The target is tRNA (guanine-N(7)-)-methyltransferase from Zetaproteobacteria.

Target sequence: MRLSKEFRDQFIQHEMRTHGRKNGFVTTGQEARLLHWLPLIGLPKEKTLADANIPAGSPVVMEIGFGNGDFLVHLAESHPEWILIGVEIYLPGVAKAVGRLEDAGVIERTRITQLPAQYVLEHQVAAEQLDGLFVNHPDPWPKARHHKRRIIQKDFAALMVSRLKPGGFIKLASDKPDLAEWMRDILDATPGLKNVAGVGGYIDRDADRPETKFEQRGLRAGRVSQFLHYVKE

Starting minibinder sequence: SKKVEESKKIFEKLFKELEDALEAGNNLKAYRILKKIVYFLKDNKDLSDEQKEKLLVRVGKLGKKHGMQAVFSHVFRPFDD

Co-folded model of the target and the binder:
Amino acid sequence: MRLSKEFRDQFIQHEMRTHGRKNGFVTTGQEARLLHWLPLIGLPKEKTLADANIPAGSPVVMEIGFGNGDFLVHLAESHPEWILIGVEIYLPGVAKAVGRLEDAGVIERTRITQLPAQYVLEHQVAAEQLDGLFVNHPDPWPKARHHKRRIIQKDFAALMVSRLKPGGFIKLASDKPDLAEWMRDILDATPGLKNVAGVGGYIDRDADRPETKFEQRGLRAGRVSQFLHYVKE
Amino acid sequence: SKKVEESKKIFEKLFKELEDALEAGNNLKAYRILKKIVYFLKDNKDLSDEQKEKLLVRVGKLGKKHGMQAVFSHVFRPFDD
Repeated sequence: MRLSKEFRDQFIQHEMRTHGRKNGFVTTGQEARLLHWLPLIGLPKEKTLADANIPAGSPVVMEIGFGNGDFLVHLAESHPEWILIGVEIYLPGVAKAVGRLEDAGVIERTRITQLPAQYVLEHQVAAEQLDGLFVNHPDPWPKARHHKRRIIQKDFAALMVSRLKPGGFIKLASDKPDLAEWMRDILDATPGLKNVAGVGGYIDRDADRPETKFEQRGLRAGRVSQFLHYVKE
Repeated sequence: SKKVEESKKIFEKLFKELEDALEAGNNLKAYRILKKIVYFLKDNKDLSDEQKEKLLVRVGKLGKKHGMQAVFSHVFRPFDD
């Protein structure tokens, strides 16, 4: 069917241009996908998960710092019943993830927020709303004077626990041994959490968990990922 | 014809569902219904192209009313060959 010129002029927008604006980090095609999907699945500052039209009874699982979305797509494909909440502030990562989620046919089961994780858990998530949390490869901040920048802190751990249902999980990964030890020590000491491997323990990679591109790069540099698993009592 | 009238009746039901979803702020549901409308009209053999365009004008105006014009434009593009 060919639409009239009048219809096209009134209702068809031209392809978006990244012409001189901001956009050494996001391609024209990526920006078009963002303009389409963010109004549909985005959670801006004024919205919460209650505003996100999540099907009642669906498990709700969050990935904090999903990067380019490799793992987020894996979660959505492996768990067709889950609603995925992705938290990522880095726009080029979000742009890649939106494309991957759309190409995999799972994007309608995702919601994306670009707000800091502290804000998201404090203001966008209700008490006991989450069935699970993933924190994969957070920034390691190896210098002691920067440890206050690490996302896993005592107050953030308590916040995560408050947003989980009883029986809800926290799963973490790092290929930096000092960061993995830091997270383990804080979470082992967090009231309401039980380390599945026992205090001080790590778990093996889940059998169905693929290596992400990030993890493959780390492995080529001689780093091995360590995994943590906690359950809210 | 009876088939034309039946086709318009199906459209009106979908259009009402679209309108209700948009008024409820359920943008993802609205998007799913919008796709149903577009594919229904694209595959329809009983309505003329002029009749289809008149119905699409109503859909486009509804999208503008709710600030969804970029989303609606994207969904309309496969129609225009």

Nothing here was measured; every structure and every effect on binding is a prediction.

The first step mutates the binder's leucine 28 to tyrosine, glutamate 53 to glutamine, valine 57 to isoleucine and phenylalanine 76 to arginine. The variant is predicted to bind far more weakly, so the starting design remains the reference, the design to beat. There, Phe76 sits against the target's Phe7, Phe11 and Ile12, and Glu53 hydrogen bonds to target Ser4. The variant cannot be placed reliably, but a charged arginine in that hydrophobic patch is a plausible culprit.

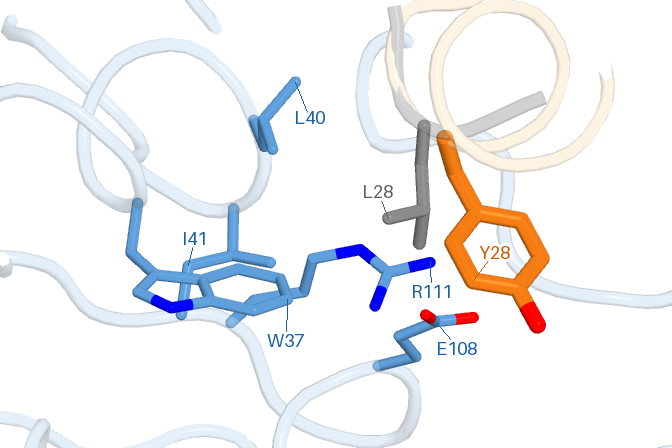
Leucine 28 to tyrosine, overlaid on the reference pose, with the old side chain gray, the new one orange and target residues, including Leu40 and Glu108, blue. Dashes in these pictures mark polar contacts in a single prediction; some don't hold up in repeat predictions, and the text doesn't count them.

Next come asparagine 27 to leucine, tyrosine 31 to leucine, lysine 35 to tyrosine and aspartate 80 to phenylalanine. Together they are predicted to be very harmful and are dropped. In the reference, Asn27 hydrogen bonds to the backbone of target Pro39, while Lys35 and Asp80 form salt bridges with target Glu108 and Arg8. Their replacements cannot make these interactions, which may be why no convincing complex emerges.

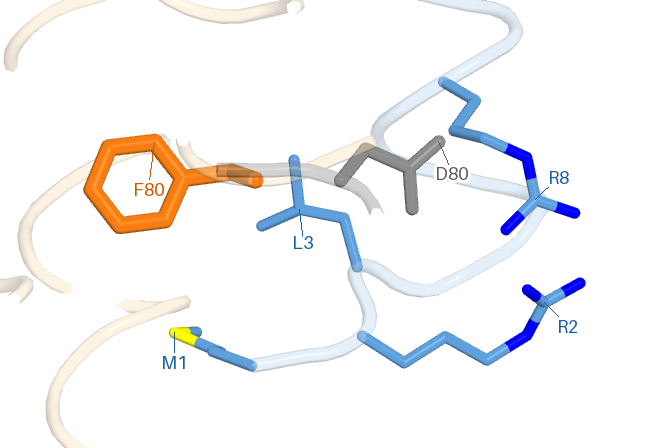
Aspartate 80 to phenylalanine, overlaid on the reference pose beside target Leu3 and Arg8.

Mutating asparagine 26 to aspartate, tyrosine 31 to lysine, valine 57 to alanine and serine 73 to glycine is predicted to weaken binding greatly, and the reference stands. Tyr31 normally lies against the target's His36, Trp37 and Leu40, and Val57 against its Phe7 and Phe11. The new binding mode is uncertain, but losing the ring and trimming the valine probably strip packing from both patches.

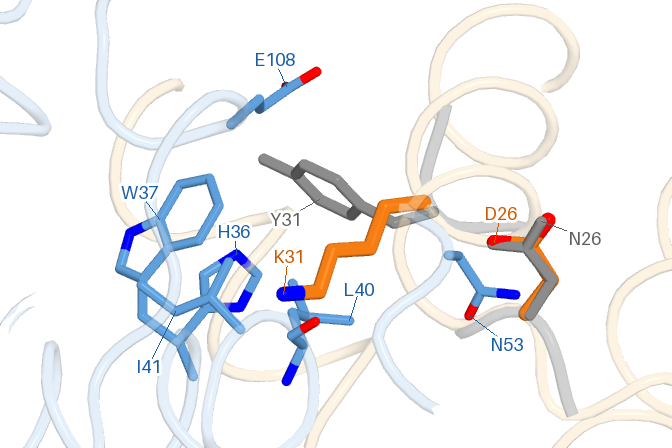
Tyrosine 31 to lysine and asparagine 26 to aspartate, overlaid on the reference pose with target His36, Trp37, Leu40 and Asn53.

Glutamine 69 to glycine with histidine 74 to glutamine is predicted to leave binding about the same, and is not adopted. Position 69 only grazes target Gln13 either way, and Gln74 rests on target His36 as the histidine did, so little changes locally.

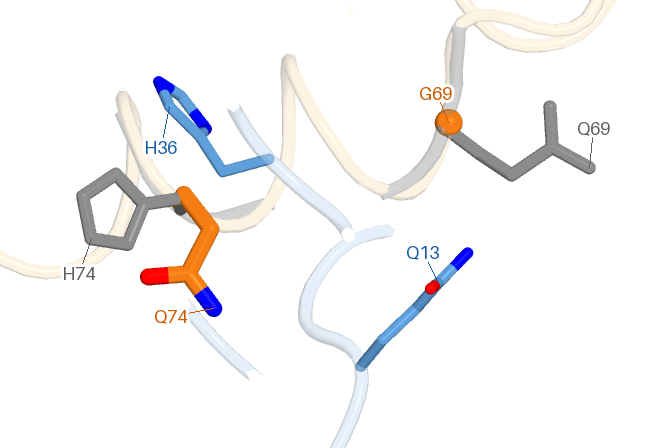
Histidine 74 to glutamine and glutamine 69 to glycine, with target Gln13 and His36.

The next step combines leucine 28 to methionine, tyrosine 31 to lysine, lysine 64 to histidine and aspartate 81 to glutamate. It comes out far behind in the prediction and is discarded. The Tyr31 ring is again missing, as is Lys64, which hydrogen bonds to the backbone of target Gln10. Without a trustworthy pose, the blame cannot be apportioned.

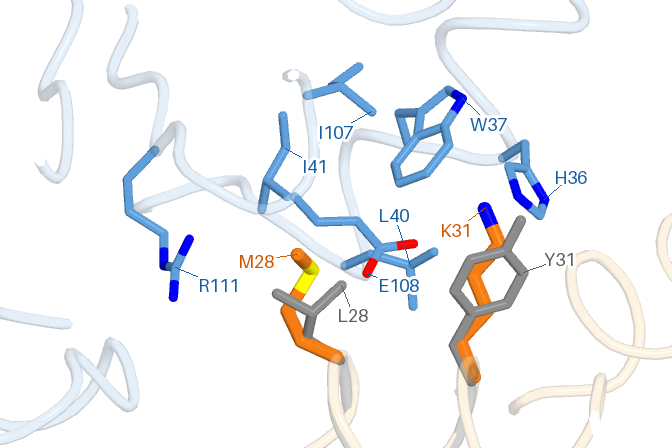
Tyrosine 31 to lysine and leucine 28 to methionine, overlaid on the reference pose near target Trp37, Leu40 and Glu108.

With asparagine 27 to methionine, glycine 60 to tyrosine, lysine 64 to histidine and methionine 68 to tryptophan, the binder is predicted to bind worse, so the reference holds. The hydrogen-bonding Asn27 and Lys64 are replaced, and large rings arrive where Gly60 and Met68 only brush target Phe11 and Leu40. Crowding is possible, though the variant's placement is too uncertain to tell.

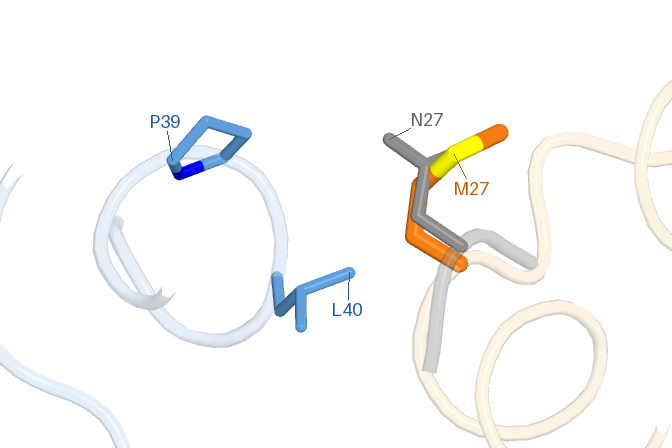
Asparagine 27 to methionine, overlaid on the reference pose beside target Pro39 and Leu40.

Asparagine 26 to tyrosine with alanine 70 to proline is predicted to strengthen binding, and this variant becomes the reference. The binder shifts on the target. Where Asn26 touched target Asn53, Tyr26 lies against target Pro44 and Glu46 and hydrogen bonds to the latter. Pro70 meets target Gln13 and Tyr90, whereas alanine made little contact. The binder's Ala24 also gains a backbone hydrogen bond with target Lys45, and Asn27 changes partners, so the benefit may belong to the whole rearrangement.

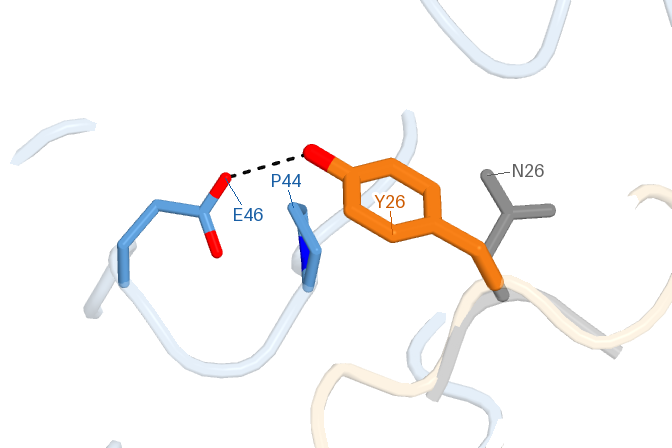
Asparagine 26 to tyrosine with target Pro44 and Glu46, the old binder overlaid on the new pose.

Arginine 32 to glycine, valine 57 to phenylalanine, phenylalanine 79 to tyrosine and aspartate 81 to leucine follow. The set is predicted to weaken binding sharply and is not kept. It removes the salt bridges from Arg32 to target Glu31 and from Asp81 to target Arg2, and a ring at 57 may crowd target Phe7 and Phe11. No dependable pose is available to check these explanations.

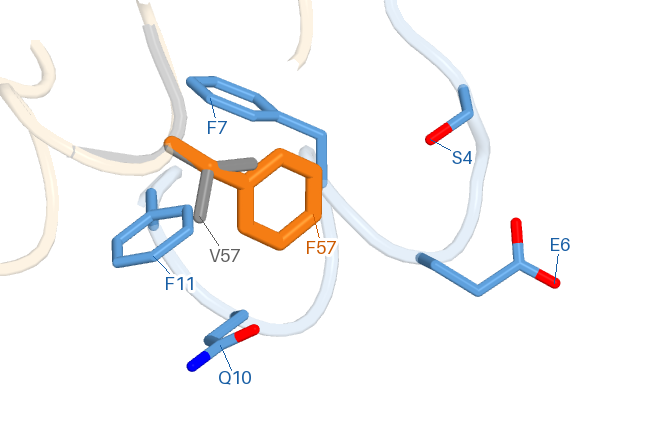
Valine 57 to phenylalanine, overlaid on the reference pose near target Phe7, Gln10 and Phe11.

A variant carrying glutamate 19 to lysine and aspartate 80 to leucine is predicted to bind much worse, and is set aside. Position 19 has no lasting target contact before or after. Leu80 nestles against target Leu3, Arg8 and Ile12, which the aspartate hardly reached, but the binder shifts and Ala24 and Tyr26 lose their recently gained contacts. Closer local packing need not improve the whole interface.

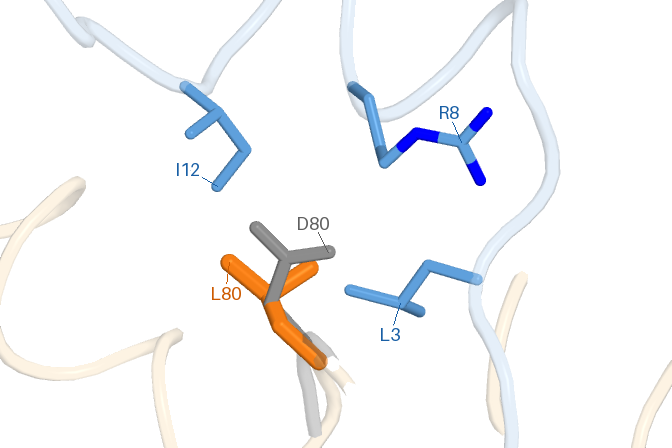
Aspartate 80 to leucine with target Leu3, Arg8 and Ile12, the old binder overlaid on the new pose.

The next mutations are lysine 9 to glutamate, methionine 68 to leucine, histidine 74 to asparagine and arginine 77 to lysine. They come out ahead in the prediction, and all four enter the reference. Arg77 had been close to a like charge, target Lys22; in the newly shifted pose, Lys77 lies along target Ile12 and hydrogen bonds to the backbone of target Gln13. Position 74 trades packing against target Phe25 for a hydrogen bond to target His36, while positions 9 and 68 make little or no contact. Better polar pairing may outweigh the loss of Tyr26's bond to target Glu46.

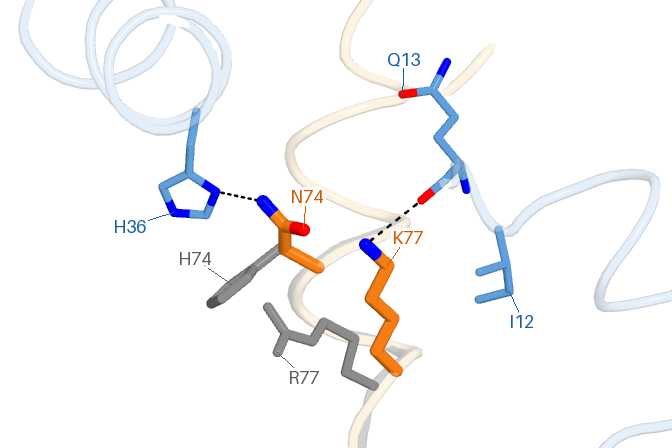
Arginine 77 to lysine and histidine 74 to asparagine with target Ile12, Gln13 and His36, the old binder overlaid on the new pose.

Lysine 64 to glutamine plus valine 71 to leucine is predicted to be very harmful, leaving the reference in place. Gln64 retains the hydrogen bond to target Gln10, and Leu71 touches target His36 and Leu40 as valine did. Elsewhere, however, the hydrogen bonds from Asn74 to target His36 and from the Lys29 backbone to target Asn53 disappear. The longer leucine might be nudging its neighbours, although the lost charge at 64 could also matter.

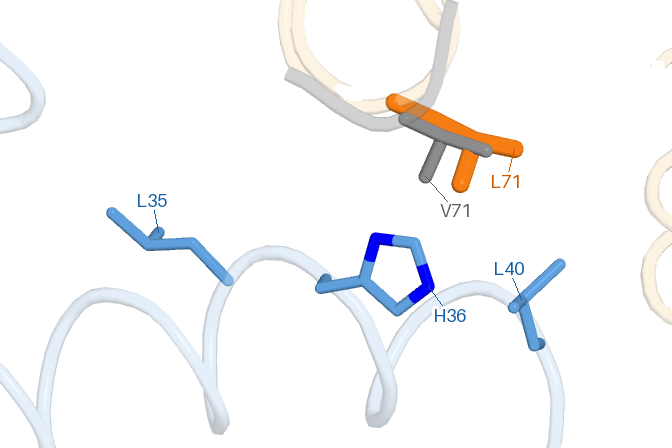
Valine 71 to leucine, with target Leu35, His36 and Leu40.

Pairing tyrosine 31 to lysine with lysine 61 to alanine gives a design predicted to bind far more weakly, and neither mutation is retained. Tyr31 had covered the target's His36, Trp37 and Leu40, and Lys61 had leaned on its Phe11. Like every earlier variant lacking Tyr31, this one finds no well-defined pose. That suggests the ring matters, though it is never mutated alone.

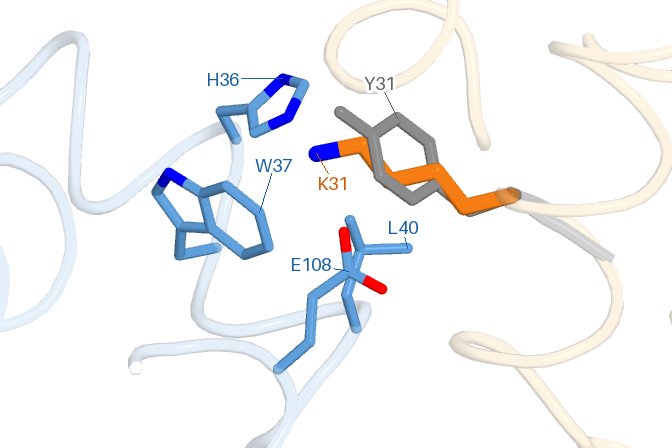
Tyrosine 31 to lysine, overlaid on the reference pose with target His36, Trp37 and Leu40.

Valine 57 to glutamine together with aspartate 80 to methionine is predicted to be harmless but no improvement, so the reference is unchanged. Gln57 still contacts target Phe7 and Phe11. Met80 gives up the salt bridge with target Arg8, keeps packing against it and target Leu3, and also reaches target Ile12. Added nonpolar contact may offset the missing charge pair.

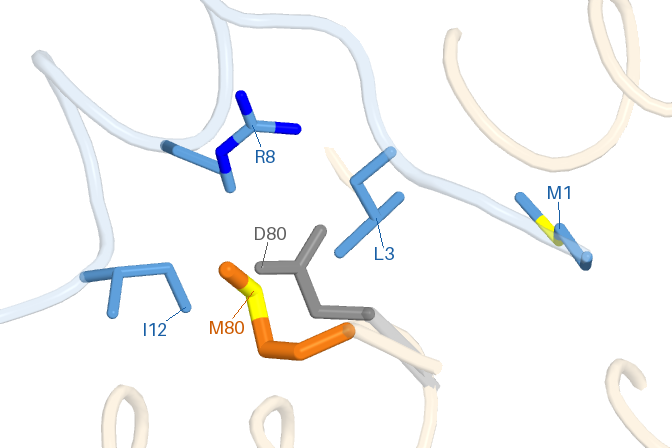
Aspartate 80 to methionine, with target Leu3, Arg8 and Ile12.

The combination of lysine 52 to leucine and asparagine 74 to glutamine falls far behind in the prediction and is dropped. Leu52 touches target Met1 just as lysine did. Gln74, longer by one methylene, rests on target His36 without asparagine's hydrogen bond, and the binder's Lys29 loses its bond to target Asn53. Glutamine may have been tolerated earlier because the histidine it replaced had no such bond to lose.

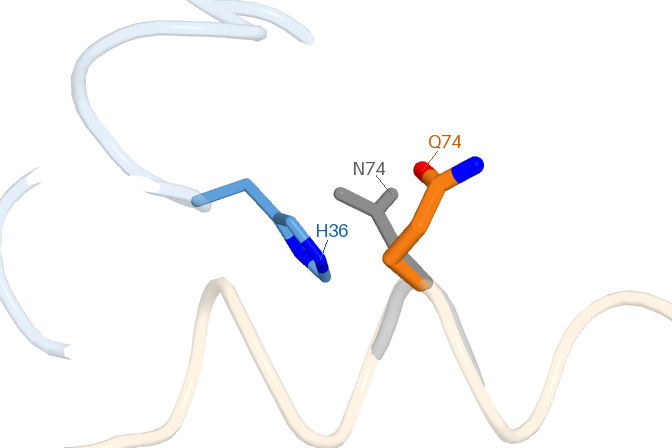
Asparagine 74 to glutamine, with target His36.

Tyrosine 39 to lysine with proline 70 to isoleucine is predicted to be helpful, and both join the reference. Neither residue at binder position 39 makes steady contact. Ile70 keeps proline's contact with target Leu35 but not with target Gln13. At the binder's tail, Asp81 gains packing and a hydrogen bond with target Met1, while Asp80 packs less against target Arg8. Isoleucine may suit the helix better than proline, but the contacts do not clearly explain the gain.

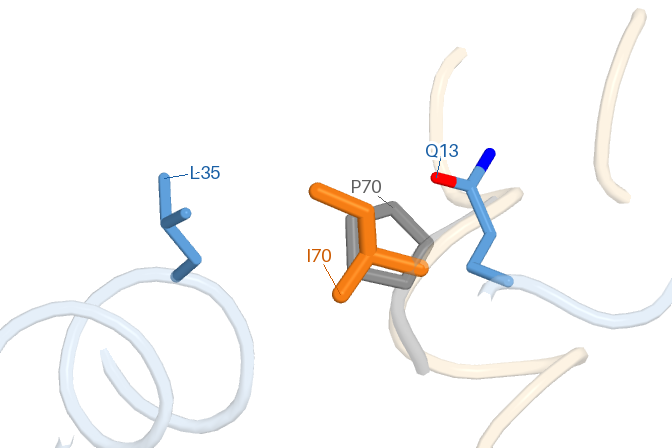
Proline 70 to isoleucine, with target Gln13 and Leu35.

This design is the best overall, and is predicted to bind far more tightly than the start.

Final sequence: SKKVEESKEIFEKLFKELEDALEAGYNLKAYRILKKIVKFLKDNKDLSDEQKEKLLVRVGKLGKKHGLQIVFSNVFKPFDD

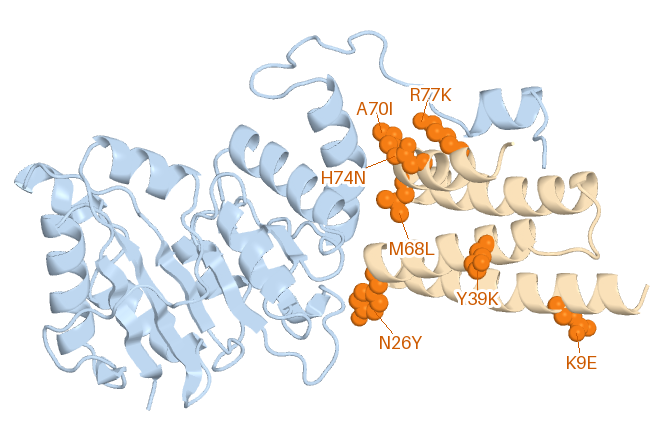
The final complex, with the target pale blue, the binder pale orange and side chains that differ from the start as orange spheres.

The predictions favor a binder that covers two largely hydrophobic areas. Along the target's N-terminal stretch, Leu56, Val57 and Phe76 gather at the patch formed by target Phe7, Phe11 and Ile12, while Phe79 covers target Met1 and Leu3. Across the target's Leu35 to Ile41, the favored arrangement is an aromatic Tyr31 supported by aliphatic side chains at 28, 70 and 71.

Around these areas, the predictions favor well-matched polar groups: Asn27, Lys64 and Lys77 bonding to the target's backbone, Glu53 to its Ser4, a short Asn74 to its His36, and positive charges at 32 and 35 facing its Glu108. Tyrosine is favored at 26, and glutamine at 57 with methionine at 80 is tolerated. Because mutations came in groups, the cautions are inferences: avoid replacing the rings at 31 and 76 with charged residues, removing several polar anchors at once, or lengthening the side chains of Val71 and Asn74.